Student: The target is an Acinetobacter type II toxin-antitoxin HicA family toxin: MFISETNKEFKDMNISNNRTIDRAAKALIKEGWTYRQSKGGHVVLKDPKTGFSLPAPVSPSCHRAEKNWLSAVKKIRQGVRP

The starting minibinder is: SKREERKARLLRLFNKLKQKLSQSGNDKDDILIYWADFFIDELRENEDGEEPDEEDVKELFNHYGDYFDEDALELLEEILAELEKAQ

This is the structural model for those sequences.
Amino acid sequence: MFISETNKEFKDMNISNNRTIDRAAKALIKEGWTYRQSKGGHVVLKDPKTGFSLPAPVSPSCHRAEKNWLSAVKKIRQGVRP
Amino acid sequence: SKREERKARLLRLFNKLKQKLSQSGNDKDDILIYWADFFIDELRENEDGEEPDEEDVKELFNHYGDYFDEDALELLEEILAELEKAQ
């Protein structure tokens, strides 16, 4: 079940060990994205405007994983078809 | 072991899904390819057998199903069936 900013528990969550991803994910929730936690413990974010969702990696192994995640966020905001 | 054999089957299925998505012309910048890569990375990084959450796979099937061709949908169904065996 996806949850919105009105549940303020997300501010204390560790969404990702990557500081850039963690801060960006929390900013998305604050601007209106919803989120859920998966069984494996990672967070899935959903853009209410486009309806597309994206998992946030907890422990991304390299800087390229960070860039790929941020690029995917940008594509979701633009409404790029999957 | 049986756990490692299932992990290998899941990796094979997700890699086939990724290849299918890449060939469609909607190419590797696609959000669906990102999801497939995410699952592949989770399977590879988790030596202790943590598997993709079946709820995440169901979301791809249910929400994005109209964007997958029939072969990709069959792969997703096989992946989901494999995950459900562990439940």

Structures and binding outcomes alike are computed, not measured.

The first design is N26D+E50K+D53S. Binder Asp53 touches target Ser38 and hydrogen-bonds to target Lys39's backbone; the other sites contribute little. Would dropping it mean missing a better binder?

Tutor: No, predicted binding declines sharply, with no reliable pose. Losing Asp53's grip and nearby negative charge may be responsible.

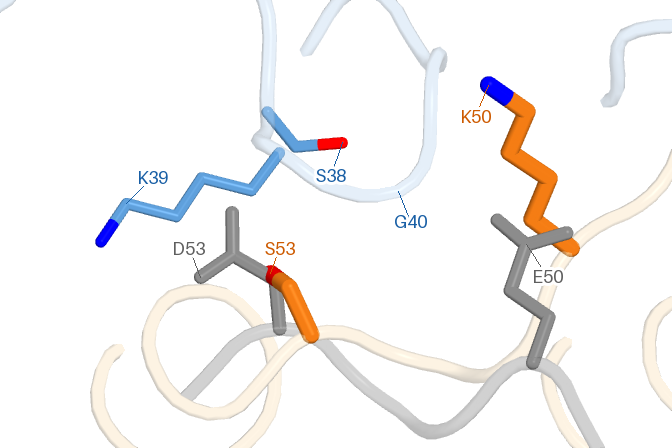
D53S and E50K beside target Ser38, Lys39 and Gly40, with old side chains gray, new ones orange and target residues blue. In every panel, a dashed line is a polar contact in that particular model; only those that persist from model to model count as bonds in the text.

Student: Should I prioritize I31F+E55K+Y67N? The originals touch target Ile76, Arg36 and Arg81/Pro82, respectively.

Tutor: No, predicted binding falls steeply and docking becomes uncertain. The lysine may repel target Arg36.

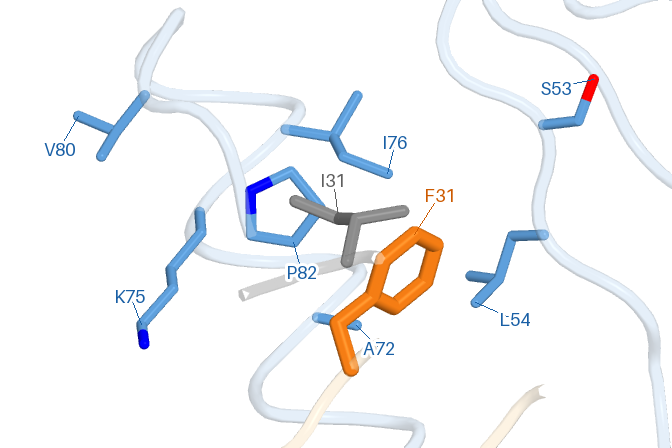
I31F near target Ala72, Ile76 and Pro82.

Student: Is F38L+E42L+E55M an improvement? Binder Phe38 rests against target His42, Pro55 and Pro57; the glutamates meet target His42 and Arg36.

Tutor: No, a large predicted step backward, without a convincing complex. Greasy side chains probably cannot replace the glutamates' polar interactions.

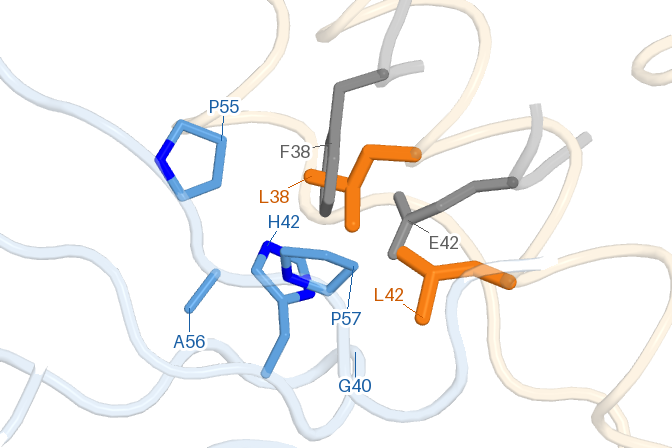
F38L and E42L near target His42, Pro55 and Pro57.

Student: Would you keep W35F+E42N+E59Q? Binder Trp35 covers target Val44 and Ser53 through Pro55; the glutamates bond to target His42, Arg36 and Ser53.

Tutor: Drop it; predicted binding suffers badly, leaving no trustworthy pose. Phenylalanine cannot reproduce tryptophan's hydrogen bond to target Ser53's backbone, one possible cause.

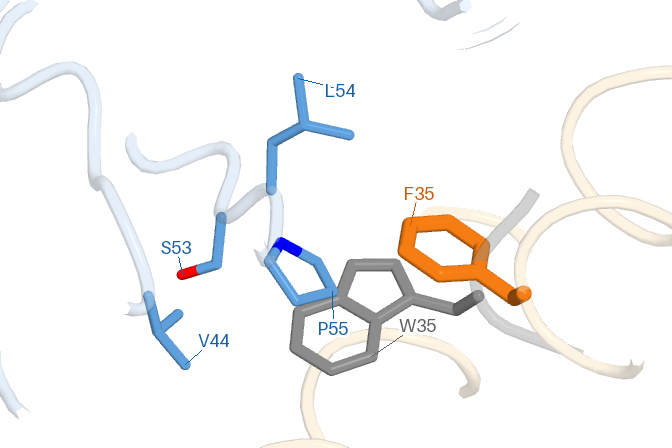
W35F near target Val44, Ser53, Leu54 and Pro55.

Student: Would D30E+F38M+E50H destabilise the complex? Besides binder Phe38, it replaces acids grazing target Lys75 and Gly40.

Tutor: Yes, it is predicted to. Binder Glu30 gains a salt bridge to target Lys75, and methionine keeps the ring's partners, so the contacts don't clearly explain it.

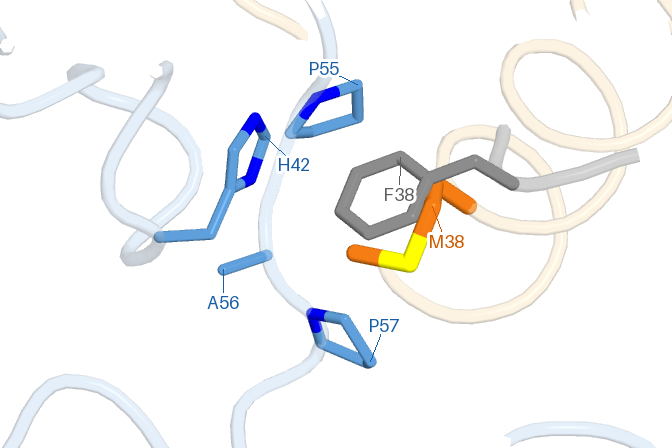
F38M near target His42, Pro55 and Pro57.

Student: How does predicted affinity change with E42R+E55R+E59Q? These glutamates touch target His42 or Arg36.

Tutor: It plunges, and placement is uncertain. Replacing acids with arginines probably repels this basic patch.

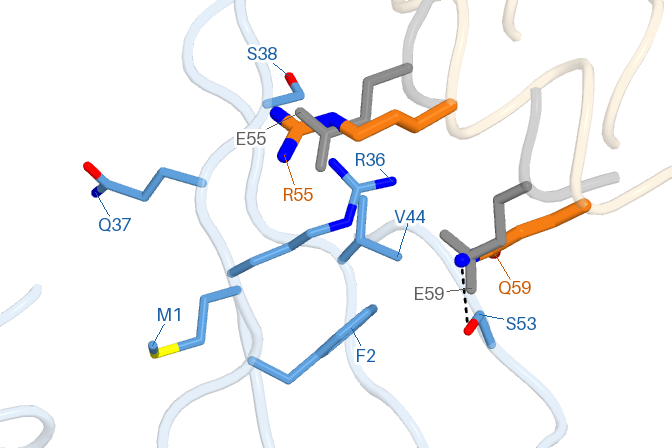
E59Q and E55R near target Phe2, Arg36 and Ser53.

Student: Would I miss a better binder by skipping E45D+E55K+E59R? Binder Glu45 grazes target Ser59; the others meet target Arg36.

Tutor: No, predicted binding declines severely, without a dependable pose. Charge reversal beside target Arg36 is again the suspect.

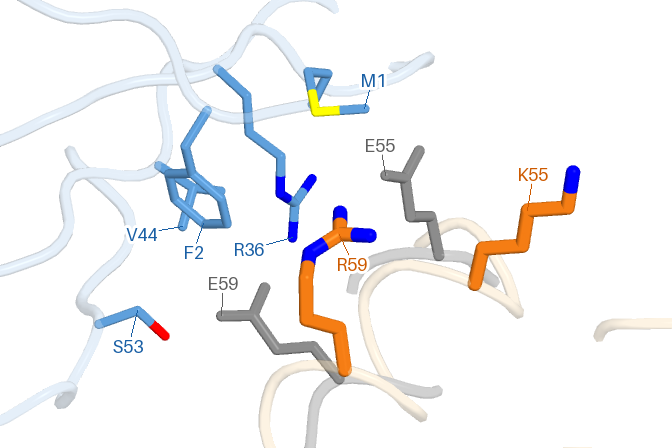
E59R and E55K near target Phe2, Arg36 and Ser53.

Student: Does L21V+K28Y+Y67F deserve priority? Only binder Tyr67 has steady partners, target Arg81 and Pro82.

Tutor: Not particularly; predicted binding is about unchanged, so the starting design remains the template. Both new rings reach target Phe52, perhaps offsetting the lost contacts.

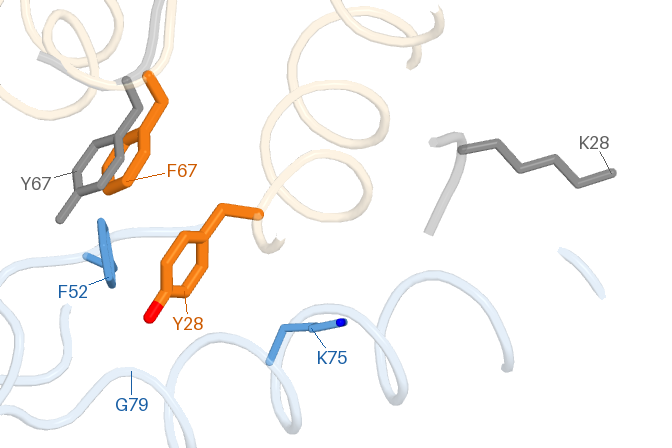
K28Y and Y67F near target Phe52, Lys75 and Gly79.

Student: Does Y34H+E55Q+E59R improve on the template? Binder Tyr34 lies against target Leu54, Pro55, Asn68, Trp69 and Ala72; both acids meet target Arg36.

Tutor: No, a predicted step backward. The binder shifts, histidine retains only target Trp69, and the new arginine sits near target Arg36, probably repelling it.

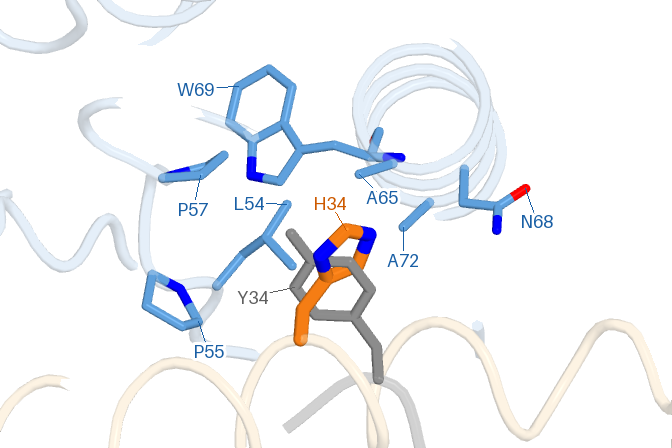
Y34H near target Leu54, Asn68 and Trp69.

Student: Keep or drop D53N+E55A+Y64H? The acids touch target Ser38, Lys39 and Arg36; binder Tyr64 contacts target Phe52 and Ser53's backbone.

Tutor: Drop it; modelled binding suffers greatly, with no clear docking. Lost negative charge or histidine's shorter reach could matter.

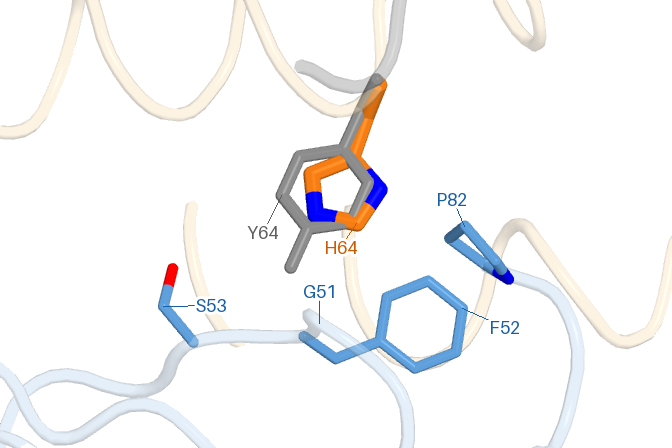
Y64H near target Phe52, Ser53 and Pro82.

Student: Would you expect W35F+E55H+Y67E to destabilise the complex? The originals touch the target's Val44/Pro55 patch, Arg36 and Arg81/Pro82.

Tutor: Yes, strong destabilisation is predicted, and no credible pose emerges. Reduced aromatic packing may compound the loss of an acid.

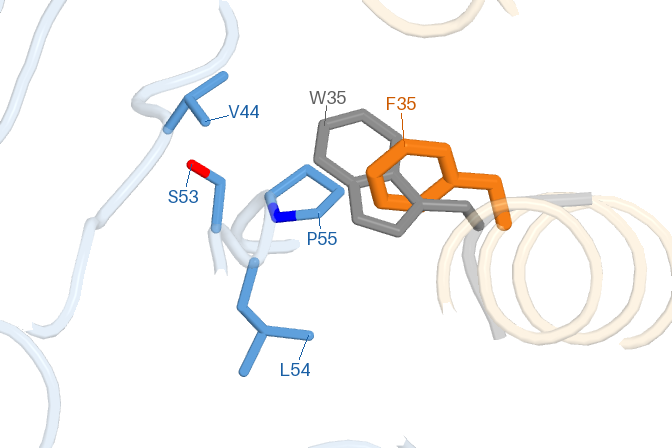
W35F beside target Val44, Ser53 and Pro55.

Student: Describe the affinity change from F38Y+D53E+Q87R. Binder Phe38 sits against target His42 and Pro55; Asp53 holds target Lys39, which binder Gln87 grazes.

Tutor: Predicted affinity falls sharply, leaving the pose unresolved. The added hydroxyl or longer acid may fit poorly.

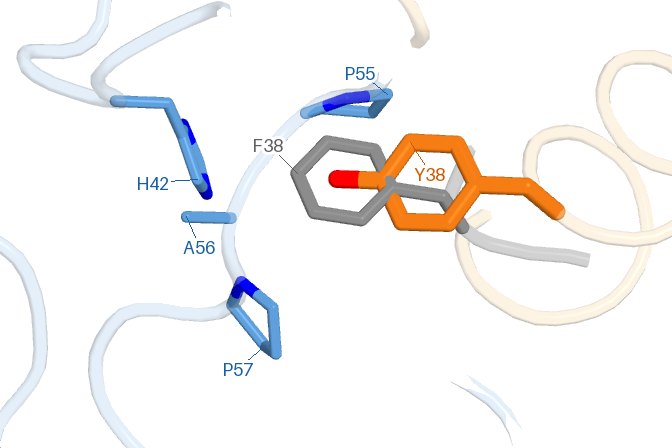
F38Y near target His42, Pro55 and Pro57.

Student: Would dropping Y34Q+E50S+E55D mean missing a better binder? The tyrosine covers the target's Leu54/Trp69 patch; the glutamates graze target Gly40 and touch Arg36.

Tutor: Yes, keep it; predicted binding improves, making this the template. Binder Gln34 hydrogen-bonds to target Asn68's backbone, and binder Ser50 meets target Lys39. The pose shifts, bringing binder Ile31 onto target Pro82 and binder Phe38 onto target Val44. That reseating may explain the gain, though no swap is isolated. Binder Asp55 keeps the charge without steady contact.

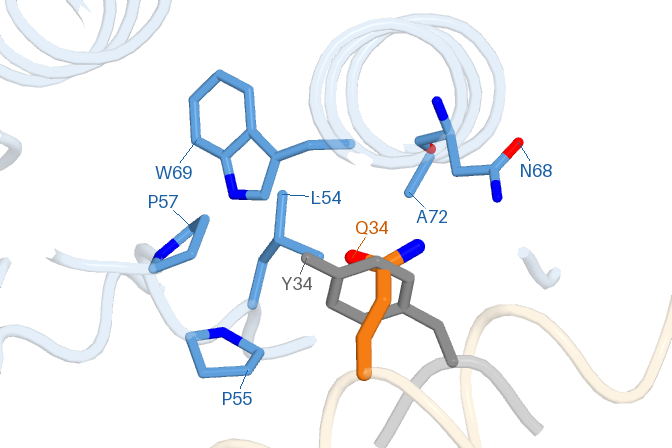
Y34Q near target Leu54, Asn68 and Trp69.

Student: Should I prioritize Q34S+D41L+H63I? Binder Gln34 bonds to target Asn68, the aspartate grazes target His42, and the histidine contacts target Phe52 and Arg81.

Tutor: No, predicted binding falls steeply. The binder moves, isoleucine keeps only target Phe52, and serine seems too short to hold glutamine's hydrogen bond.

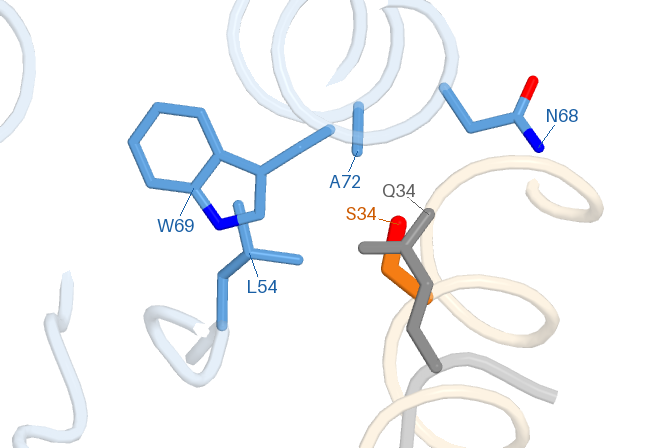
Q34S near target Leu54, Asn68 and Trp69.

Student: Is D41S+H63N+D66G an improvement? It changes that same aspartate and histidine, plus binder Asp66, which salt-bridges target Arg81.

Tutor: No, a large predicted step backward. Asparagine bonds to target Ser53, but the pose shifts and binder Gln34 loses its bond. Glycine removes the salt bridge and may loosen the helix.

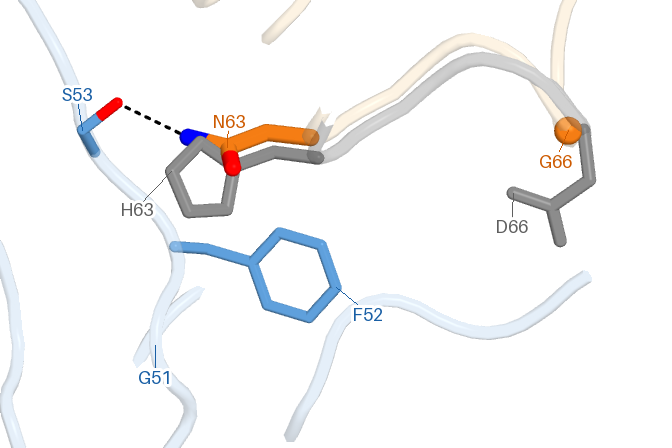
H63N and D66G with target Gly51, Phe52 and Ser53.

Student: Would you keep D30E+I31Q+Y64F? The aspartate grazes target Asn68, the isoleucine touches target Pro82, and the tyrosine meets target Phe52, Arg81 and Pro82.

Tutor: Drop it; predicted binding suffers badly. Binder Gln31 adds target Ala72 and Ile76, but binder Gln34, Glu45 and Asp66 lose polar bonds, plausibly outweighing that packing.

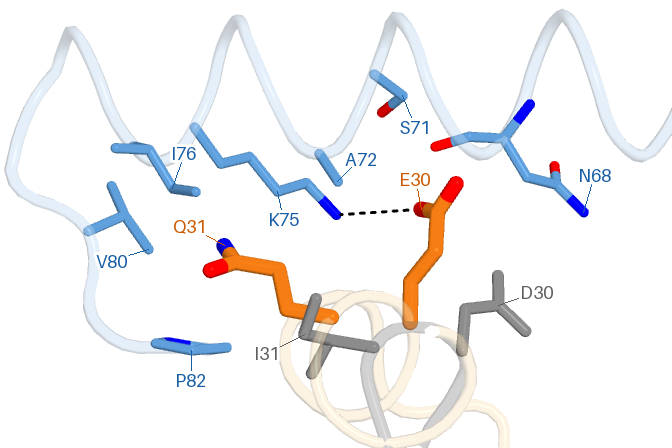
I31Q and D30E near target Asn68, Ile76 and Pro82.

Student: Would Q23A+N62E+H63N destabilise the complex? Only binder His63 has steady partners, target Phe52 and Arg81.

Tutor: No, stabilisation is predicted, and this becomes the template. Binder Asn63 keeps both partners and adds a hydrogen bond to target Ser53's backbone. That probably helps, although H63N did not suffice alongside D41S+D66G.

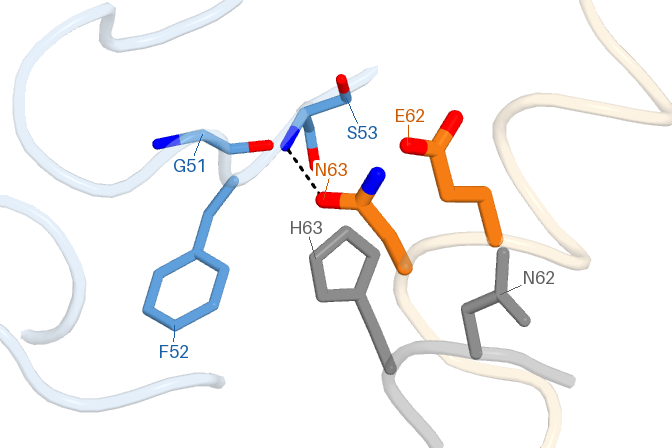
H63N and N62E near target Gly51, Phe52 and Ser53.

Student: What happens to predicted affinity with D30A+I33E+Q34V? Only binder Gln34 makes steady contact, with target Asn68's backbone.

Tutor: It falls. Valine nestles against target Leu54, Pro55, Asn68 and Trp69, but its side chain cannot hydrogen-bond, and binder Phe38 leaves target Val43 and Val44. Glutamine may help set the binder's position.

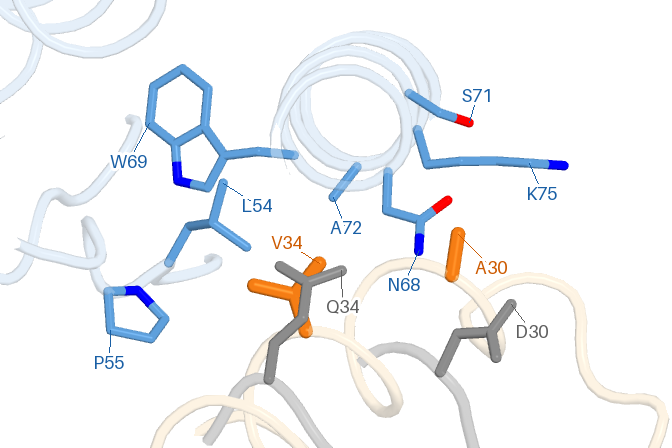
Q34V and D30A near target Leu54, Asn68 and Lys75.

Student: Would skipping D30A+I33E+S50A cost me a better binder? None of these template residues steadily touches the target.

Tutor: No, predicted binding declines sharply. The replacements make no steady contacts either, so the cause is unclear, though binder Trp35, Phe38 and Glu45 lose contacts.

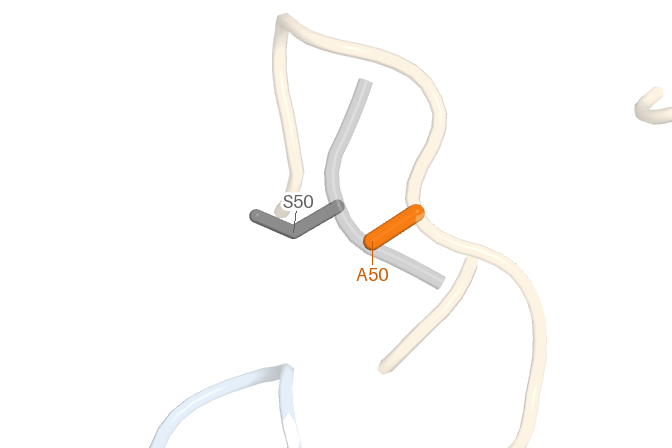
S50A, with no target residue close enough to draw.

Student: Which design is best overall?

Tutor: The one carrying Y34Q+E50S+E55D and Q23A+N62E+H63N, confidently modelled and predicted to bind far better than the start: SKREERKARLLRLFNKLKQKLSASGNDKDDILIQWADFFIDELRENEDGSEPDEDDVKELFENYGDYFDEDALELLEEILAELEKAQ

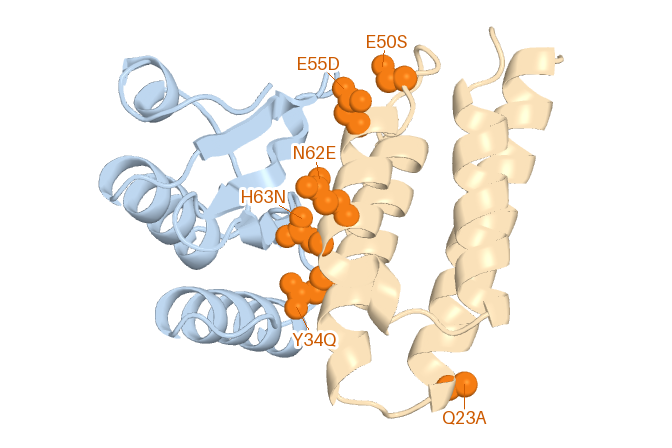
The final complex, target pale blue and binder pale orange, with changed side chains as orange spheres.

Student: What does this target want from a binder?

Tutor: The predictions favor a hydrophobic centre on the binder's second helix: Trp35 and Phe38 over target Val44 and Pro55, and binder Ile31 against target Pro82. On the third helix, Tyr64 and Tyr67 cover target Arg81 and Pro82. The binder's amides Gln34 and Asn63 reach the target backbone at Asn68 and Ser53.

Acids surround these. Binder Asp55 and Asp56 pair with target Arg36, binder Glu59 with target Lys46, and binder Asp66 with target Arg81, while binder Glu42 and Glu45 bond to target Ser38 and His42.

The predictions disfavor neutralising or reversing those charges, replacing the central aromatics, or shortening binder Gln34. Because the swaps come in groups, each preference remains an inference.